Designing a minibinder against a DUF6984 protein

A phenylalanine sits on a loop of the target, a DUF6984 domain-containing protein from Reichenbachiella, near a strand bearing a tryptophan and two aspartates. Facing this site is a helical minibinder of 63 residues. Every structure and binding effect described here is a prediction made by computer, not a measurement.

Target sequence: MSKLRPITEPERTIVYAMLAHVGVTPDQVPVPETVSEYGDPFMGSINFDNDRPDLYAGDVAQCEYLDEDGEKVVLSLTVDKEGKLLDLDFWKSNFKPLVKYPAPDKVTFKEQPS

Starting binder: NKEELFKKIMEELKKALENGEFTEEILELFKEIGMNVDEEGAWRFYENSKDPKRAFRRWELAQ

Co-folded model of the target and the binder:
Amino acid sequence: MSKLRPITEPERTIVYAMLAHVGVTPDQVPVPETVSEYGDPFMGSINFDNDRPDLYAGDVAQCEYLDEDGEKVVLSLTVDKEGKLLDLDFWKSNFKPLVKYPAPDKVTFKEQPS
Amino acid sequence: NKEELFKKIMEELKKALENGEFTEEILELFKEIGMNVDEEGAWRFYENSKDPKRAFRRWELAQ
């Protein structure tokens, strides 16, 4: 179980890009300054609020990229029942650690969340 | 069909955790949804799935 740590600039950058894609500004949905990692091994997934998966209400944005090892990685930005950011989920099909963290210019957004 | 396979995978992994007995049939279920994992990979899947509904949606998006 990971402890709270500062959000990194790459993490903040991709979250802002995902919010911007769906027309949401940081003023409308604040991005927390601290996060906690989840998943073993770590595939990039972070919580914006401490460990409350039962609050999940839906995905607000989804994108994907091809990691440098050739594996597809899907990112889902999620919200809780109050509309606050809940987590940024990474799904890598072979469940290995990321080789390269995605930059906004490397992702392709999905048009139909669900 | 695929949603049912995913639910069965999660149930079988939960049973294996509780009784301490991982079977090769679990790996065959993963193959049916297109995932080639070993036992360690199956447990990594379980550990990274906060709940079955979200895990299924994440898998569905990866198709």
């Amino acid at each position: 179980m990971s402890k709270l740590r500062p959000i990194t600039e790459p993490e903040r950058t991709i979250v802002y890009a995902m919010l911007a894609h769906v027309g949401v500004t940081p003023d409308q949905v604040p991005v927390p300054e601290t996060v906690s990692e989840y998943g073993d091994p770590f595939m990039g997934s972070i919580n914006f609020d401490n460990d409350r998966p039962d609050l999940y209400a839906g995905d607000v944005a989804q994108c994907e990229y091809l990691d440098e090892d050739g594996e597809k990685v899907v990112l889902s930005l999620t919200v809780d029942k109050e509309g606050k950011l809940l987590d940024l989920d990474f799904w890598k099909s072979n469940f290995k650690p990321l080789v390269k963290y995605p930059a906004p210019d490397k992702v392709t957004f999905k048009e139909q969340p669900s | 069909n695929k949603e049912e396979l995913f639910k069965k995978i999660m149930e079988e992994l939960k049973k294996a955790l509780e009784n301490g007995e991982f079977t090769e049939e679990i790996l065959e279920l993963f193959k049916e949804i297109g995932m080639n994992v070993d036992e360690e990979g199956a447990w990594r899947f379980y550990e990274n799935s906060k709940d079955p509904k979200r895990a299924f949606r994440r898998w569905e998006l990866a198709q």

Each trial mutates the current lead, meaning the best design so far, and is judged against it. The starting binder is the first lead.

Trial 1. Problem: Arg58, in the binder's fourth helix, lies against target Asp89 and Trp91. What happens on mutating Arg58 to Ile? Solution: The mutation is predicted to impair binding, and no reliable pose emerges. A short, branched hydrocarbon probably cannot replace a long, positive side chain beside an aspartate.

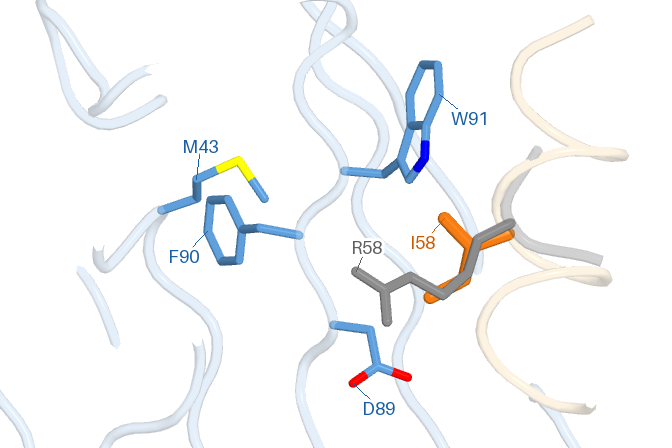
Arg58 to Ile near target Asp89 and Trp91, with the old side chain gray, the new one orange and target residues blue. Only one of the repeated predictions is pictured each time, with dashes for its possible hydrogen bonds; the text follows the consensus of the predictions, so the two can differ.

Trial 2. Problem: Binder Phe45, in the third helix, rests on target Trp91 and Phe95. Binder Arg54, in the fourth, touches target Tyr56 and forms salt bridges with Asp87 and Asp89. How do Phe45 to Ile and Arg54 to Asn fare together? Solution: Predicted affinity is lower, and the binder's placement becomes uncertain. The pair removes both an aromatic ring and a positive charge, and either loss could be responsible.

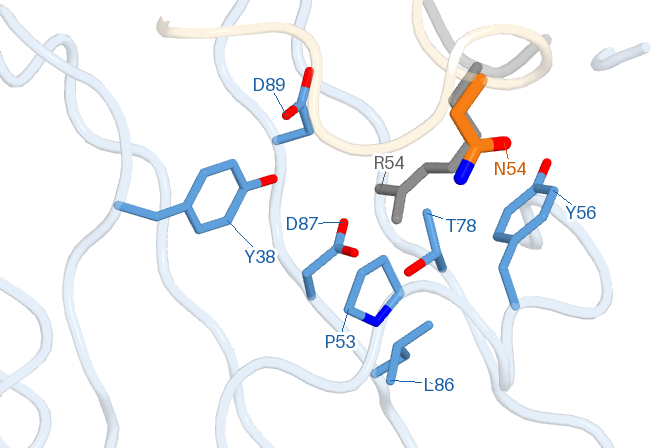
Arg54 to Asn near target Tyr56, Asp87 and Asp89.

Trial 3. Problem: Binder Arg44, in the third helix, leans on target Pro41 and Phe95. Does Arg44 to Lys matter? Solution: It is predicted to be harmless, but brings no gain and is not kept. Lysine touches the same two residues, suggesting that its long carbon chain suffices in this design. Elsewhere, binder Arg57 loses a hydrogen bond to target Tyr56.

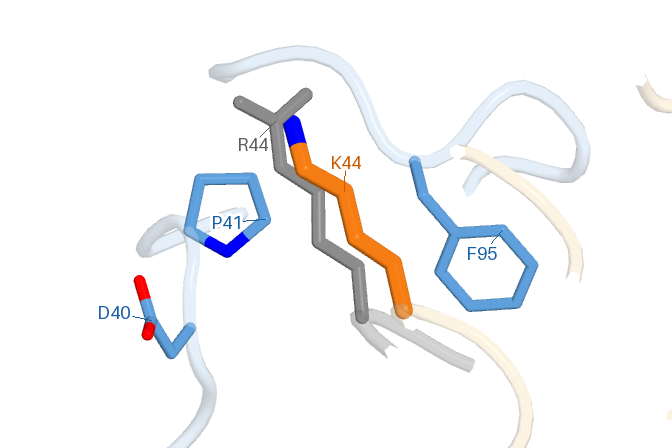
Arg44 to Lys near target Asp40, Pro41 and Phe95.

Trial 4. Problem: Binder Arg54 contacts target Tyr56 and pairs with both Asp87 and Asp89. What does Arg54 to Lys do? Solution: Predicted affinity is about the same, so the lead is unchanged. Lysine retains Tyr56 and the Asp87 salt bridge but gives up Asp89. One bridge, together with the ring contact, appears to be enough here.

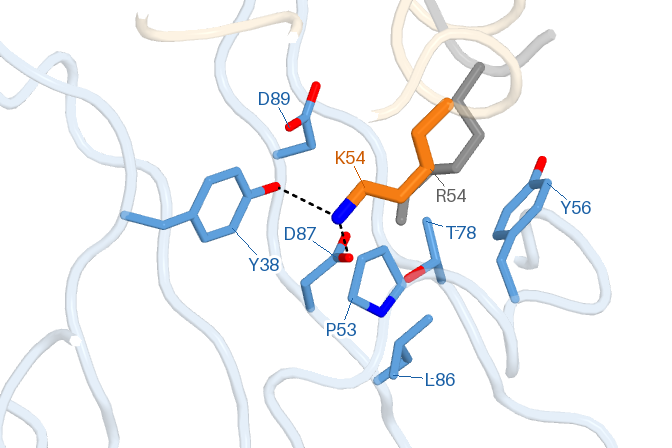
Arg54 to Lys near target Tyr56, Asp87 and Asp89.

Trial 5. Problem: Binder Arg44 touches target Pro41 and Phe95, while Lys50, in a binder loop, lies along target Tyr38. What follows from Arg44 to Tyr with Lys50 to Glu? Solution: The pair is predicted to be harmful, and yields no dependable model of the complex. Removing two positive charges and adding a negative one may suit this aspartate-rich site poorly, though neither mutation is tested alone.

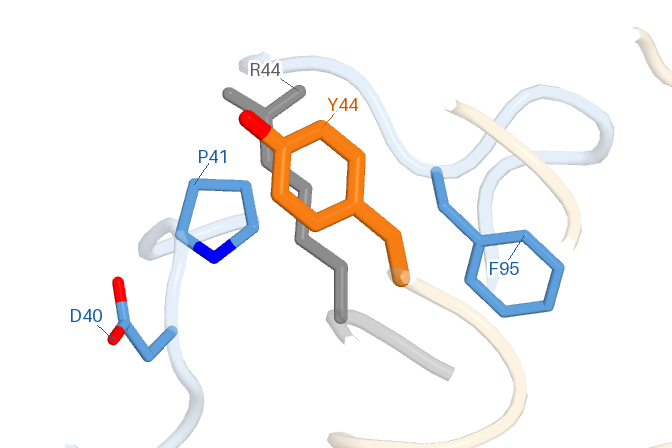
Arg44 to Tyr near target Asp40, Pro41 and Phe95.

Trial 6. Problem: Binder Leu61, late in the fourth helix, rests against target Gln62 and makes a backbone hydrogen bond with Lys110. What is the effect of Leu61 to Gln? Solution: It is predicted to improve binding greatly, and this design becomes the current lead. Glutamine keeps both contacts and adds hydrogen bonds to target Asp59 and Gln62, so its amide likely satisfies polar groups that leucine cannot. Binder Arg44 also gains contact with target Met43 and Pro97.

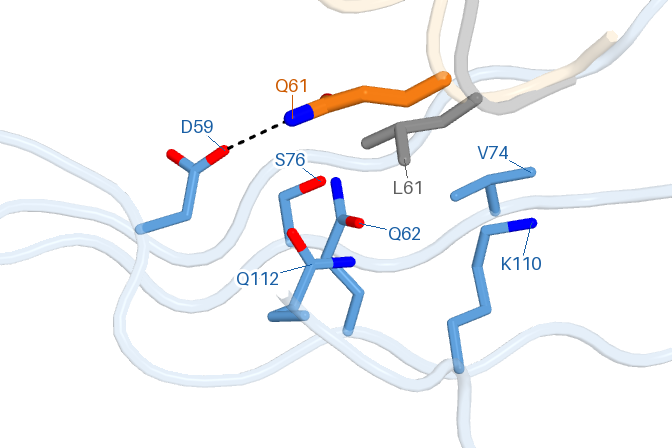
Leu61 to Gln near target Asp59, Gln62 and Lys110.

Trial 7. Problem: Binder Arg44 now touches target Pro41, Met43, Phe95 and Pro97, and hydrogen-bonds to the Phe95 backbone. Binder Phe45 also meets Phe95. How does the lead respond to Arg44 to Lys plus Phe45 to Tyr? Solution: Predicted affinity falls sharply, with no trustworthy pose. Lysine may not reproduce arginine's expanded role, or tyrosine's hydroxyl may fit badly against the target's rings. The trial cannot separate the two.

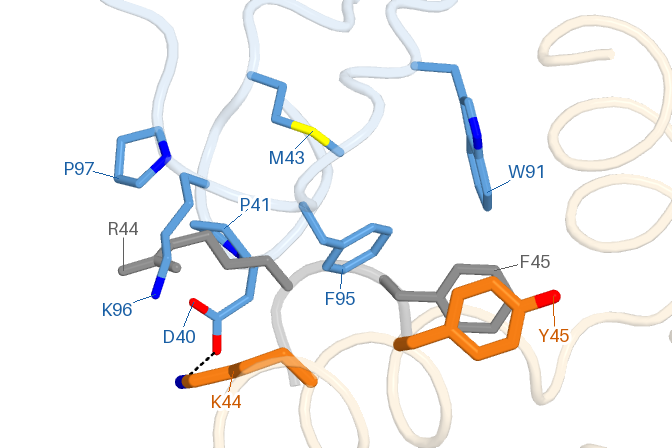
Arg44 to Lys and Phe45 to Tyr near target Met43, Trp91, Phe95 and Pro97.

Trial 8. Problem: Asp38, in a binder loop, forms a salt bridge with target Lys96. What comes of Asp38 to Tyr? Solution: This mutation is predicted to be very harmful, and the binder cannot be placed with confidence. A bulky, neutral ring cannot supply the charge pairing, which may help hold the loop against the target.

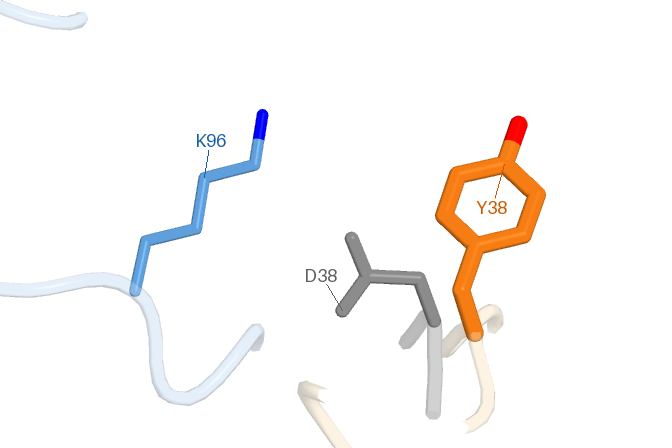
Asp38 to Tyr near target Lys96.

Trial 9. Problem: In the current lead, binder Arg54 touches target Tyr56 and pairs with Asp87. What does Arg54 to Lys do in this setting? Solution: It is predicted to impair binding severely. Lysine still reaches Asp87 but trades Tyr56 for target Pro53, and binder Arg44 loses its hydrogen bond to the Phe95 backbone. Lysine kept Tyr56 in trial 4, so a substitution's cost seems to depend on whether the surrounding contacts survive.

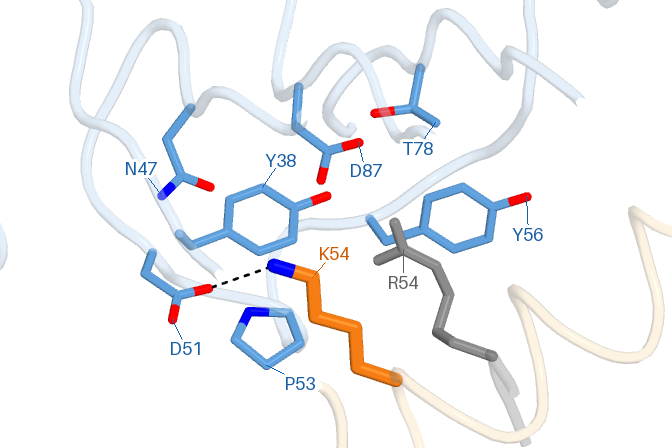
Arg54 to Lys near target Pro53, Tyr56 and Asp87.

Trial 10. Problem: Binder Glu24, in the second helix, has no lasting contact with the target, and Asn36, in a binder loop, only grazes target Asn94. What results from Glu24 to Lys with Asn36 to Glu? Solution: Predicted affinity is higher, and both mutations enter the current lead. Lys24 still makes no stable contact, and Glu36 only brushes Asn94. The contacts do not explain the gain, and neither mutation can be credited alone.

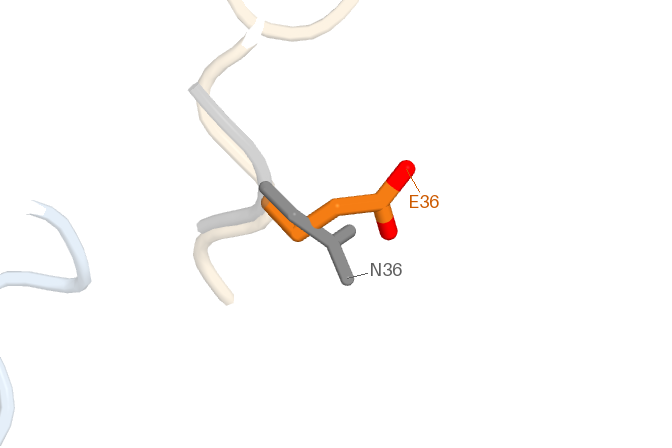
Asn36 to Glu, with no target residue close enough to be drawn.

Trial 11. Problem: Binder Arg54 meets target Tyr56 and Asp87, while the side chain of binder Gln61 hydrogen-bonds to target Asp59 and Gln62. How do Arg54 to Lys and Gln61 to Asn perform? Solution: Together they are predicted to be strongly harmful. Lys54 keeps Asp87 but leaves Tyr56, and Asn61 keeps Asp59 but loses Gln62. Asparagine, one carbon shorter, may lack the reach, although trial 9 suggests that lysine alone could account for the drop.

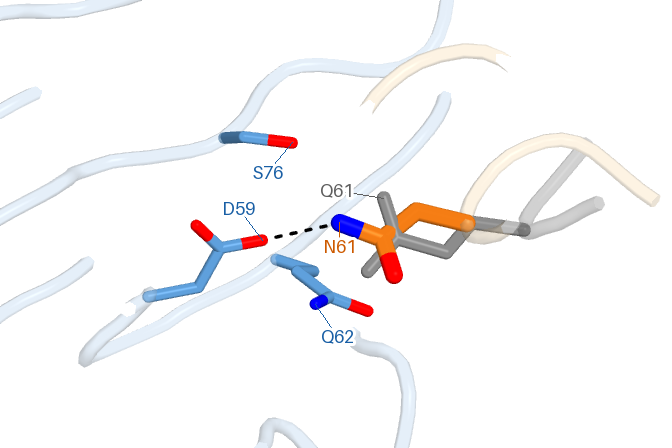
Gln61 to Asn near target Asp59, Gln62 and Ser76.

Trial 12. Problem: Ser49, in a binder loop, makes no consistent contact with the target. What does Ser49 to Tyr bring? Solution: The mutation is predicted to impair binding. Tyrosine hydrogen-bonds to target Asp89 and nestles against Trp91 and Phe95, but binder Asn48 loses its hydrogen bond to target Ser45, and binder Lys50 loses target Tyr38 and Asn47. The ring apparently gains its contacts at its neighbours' expense.

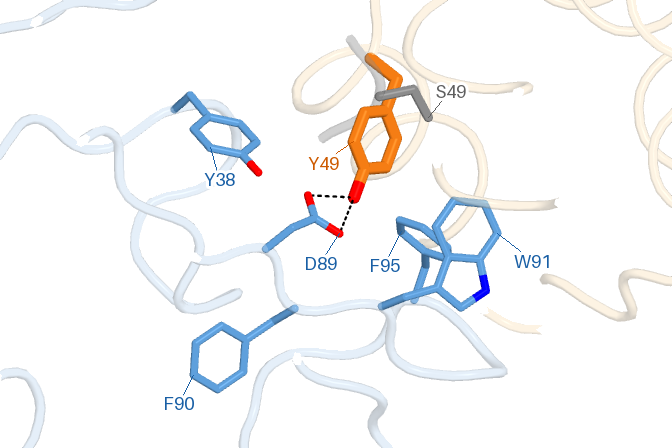
Ser49 to Tyr near target Asp89, Trp91 and Phe95.

Trial 13. Problem: Binder Arg54 lies on target Tyr56 and bridges to Asp87. What happens with Arg54 to Ala? Solution: Predicted affinity is much lower. Alanine holds no lasting contact with the target, and binder Arg44 and Asn48 each lose a hydrogen bond. A methyl group has neither reach nor charge, and the wider losses suggest that Arg54 helps position the binder.

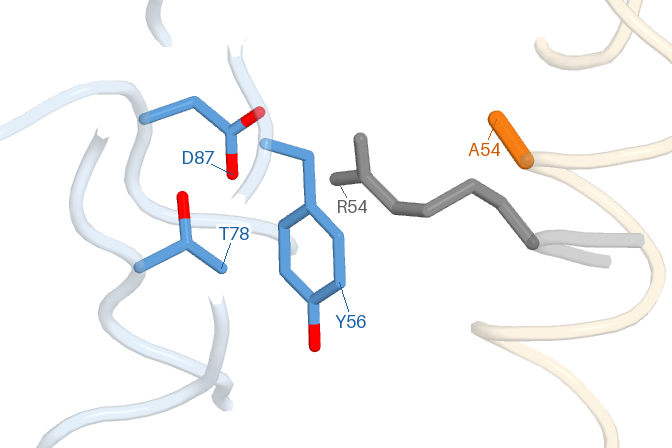
Arg54 to Ala near target Tyr56, Thr78 and Asp87.

Trial 14. Problem: Binder Glu36 skims target Asn94, and binder Arg44 contacts target Met43, Pro97 and Phe95, including the Phe95 backbone. What is the result of Glu36 to Gln with Arg44 to Lys? Solution: The combination is predicted to impair binding greatly, leaving no credible pose. Lys44 also appears in trial 7, hinting that arginine matters more once it holds the backbone hydrogen bond. Both trials include a second mutation, however, so this remains unproven.

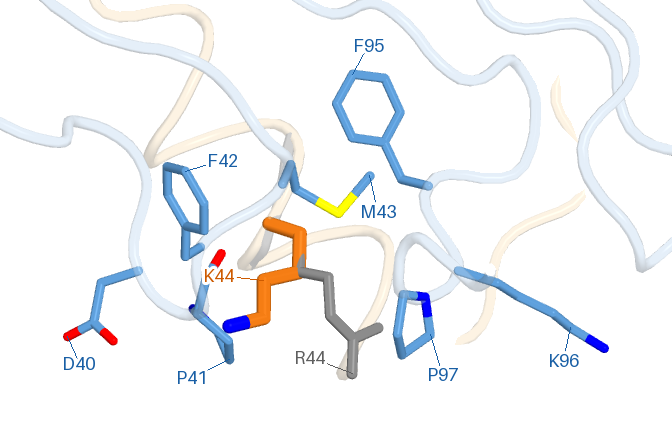
Arg44 to Lys, with the variant laid onto the earlier design's pose, near target Met43, Phe95 and Pro97.

Trial 15. Problem: Binder Phe45 sits against both target Trp91 and Phe95. How does Phe45 to His fare? Solution: A large loss of affinity is predicted. Histidine stays on Phe95 but no longer meets Trp91. Its smaller, more polar ring is probably a poor match for this hydrophobic patch.

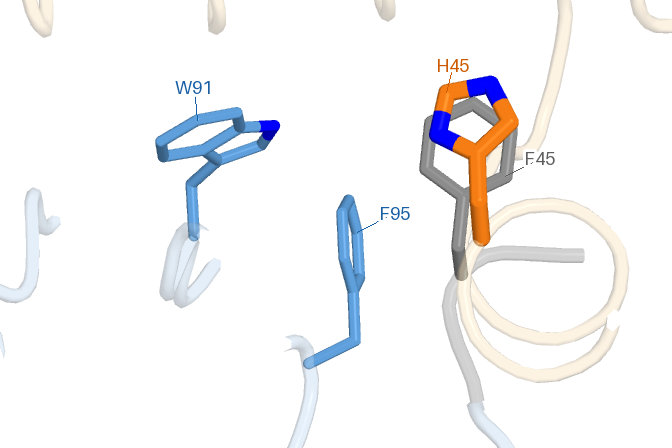
Phe45 to His near target Trp91 and Phe95.

Trial 16. Problem: Binder Ala55, in the fourth helix, only just reaches target Trp91. What does Ala55 to Leu do? Solution: It is predicted to be harmful. Leucine does settle against Trp91, but the binder shifts, with its Phe45 losing target Trp91 and its Arg44 losing target Met43. The extra bulk seems to displace contacts worth more than those it adds.

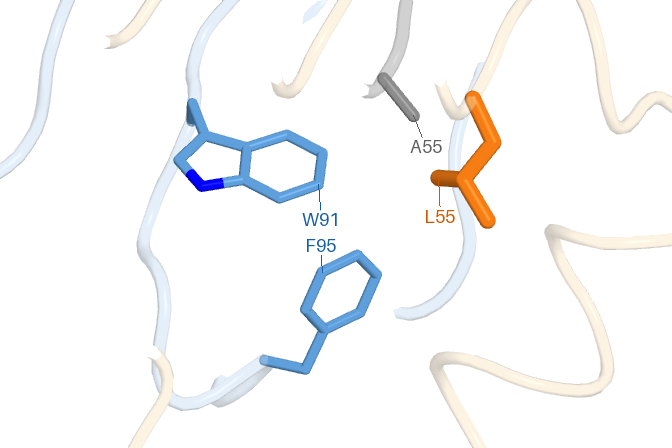
Ala55 to Leu near target Trp91 and Phe95.

Trial 17. Problem: Binder Phe45 spans the rings of target Trp91 and Phe95. What about Phe45 to Leu? Solution: Predicted affinity drops steeply. Leucine touches both rings, yet binder Met35 loses target Trp91 and binder Arg58 loses target Ser76. Taken with the histidine result, this suggests that the position needs phenylalanine's broad, flat shape as well as its hydrophobicity.

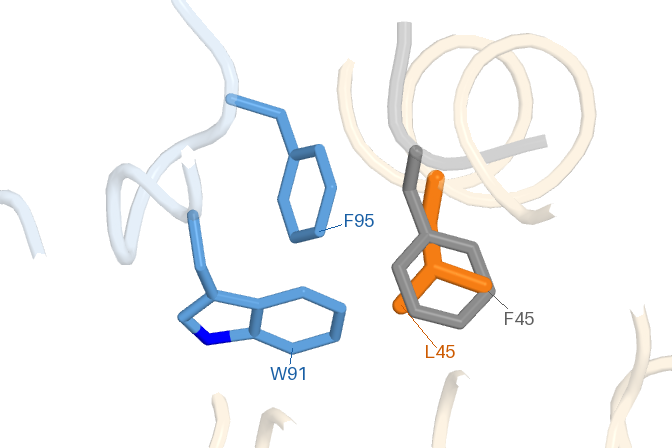
Phe45 to Leu near target Trp91 and Phe95.

Trial 18. Problem: Binder Gly41, in the third helix, makes only glancing contact with target Asn94 and Phe95. What is the effect of Gly41 to Ser? Solution: The mutation is predicted to be helpful and joins the current lead. Serine hydrogen-bonds to the backbone of both residues and rests on Phe95, while binder Arg58 gains a hydrogen bond to target Ser76. A small hydroxyl likely secures the target's loop without crowding it.

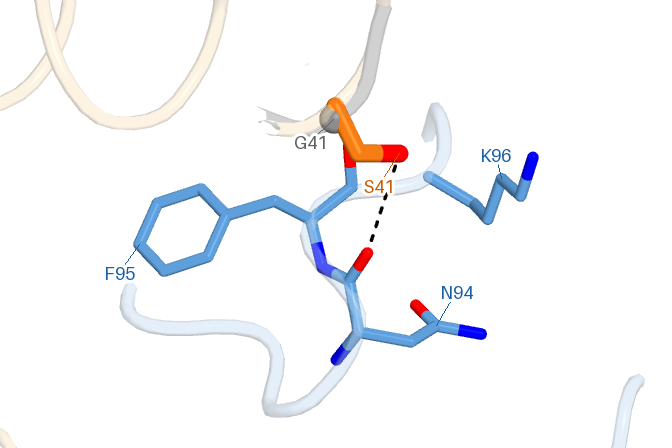
Gly41 to Ser near target Asn94, Phe95 and Lys96.

Trial 19. Problem: Binder Ser49 has no regular partner on the target, and the side chain of binder Gln61 hydrogen-bonds to target Asp59, Gln62 and Ser114. What follows from Ser49 to Tyr with Gln61 to Leu? Solution: Predicted affinity is far lower. Tyr49 again reaches target Asp89, Trp91 and Phe95 while binder Asn48 and Lys50 lose contacts. Leu61 touches target Gln62 and Lys110 but forms no side-chain hydrogen bonds. Trials 6 and 12 suggest that both mutations contribute.

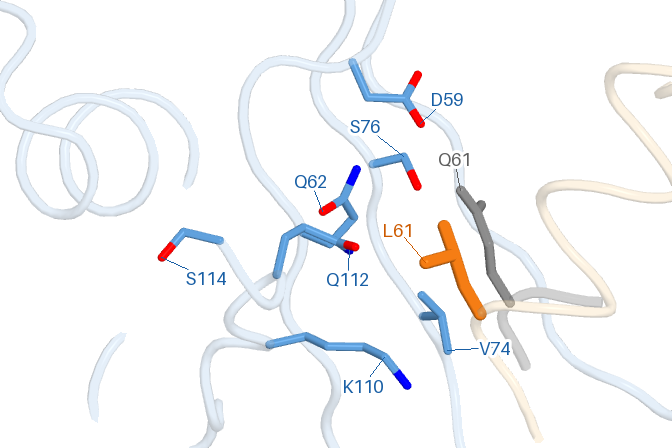
Gln61 to Leu near target Asp59, Gln62, Lys110 and Ser114.

The best design is the lead from trial 18, carrying Glu24 to Lys, Asn36 to Glu, Gly41 to Ser and Leu61 to Gln. Its interface is modelled with confidence, and its predicted affinity is far higher than that of the starting binder.

Final binder: NKEELFKKIMEELKKALENGEFTKEILELFKEIGMEVDEESAWRFYENSKDPKRAFRRWEQAQ

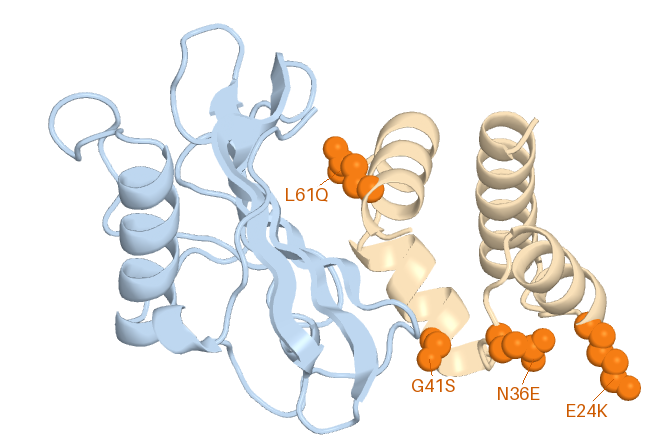
The final complex, with the target pale blue, the binder pale orange and the side chains that differ from the start as orange spheres.

Against the target's Trp91 and Phe95, the predictions favor phenylalanine at binder position 45. Around that contact they favor a small hydrogen-bonding serine at 41 for the target's loop backbone, aspartate at 38 for target Lys96 and, less certainly, arginine at 44.

Along the target's acidic strands, they favor long, positive side chains: binder Arg54 for Asp87 and nearby Tyr56, and binder Arg58 for Asp59 and Asp89. Position 61 does best with glutamine, whose amide reaches target Asp59 and Gln62. Binder Lys24 and Glu36 are favored as a pair, for reasons the contacts leave open.

The predictions argue against histidine or leucine at binder position 45, against removing the charges at 38, 54 or 58, and against assuming that lysine can replace arginine. They also discourage bulky side chains at 49 and 55, where new contacts come at the cost of existing ones.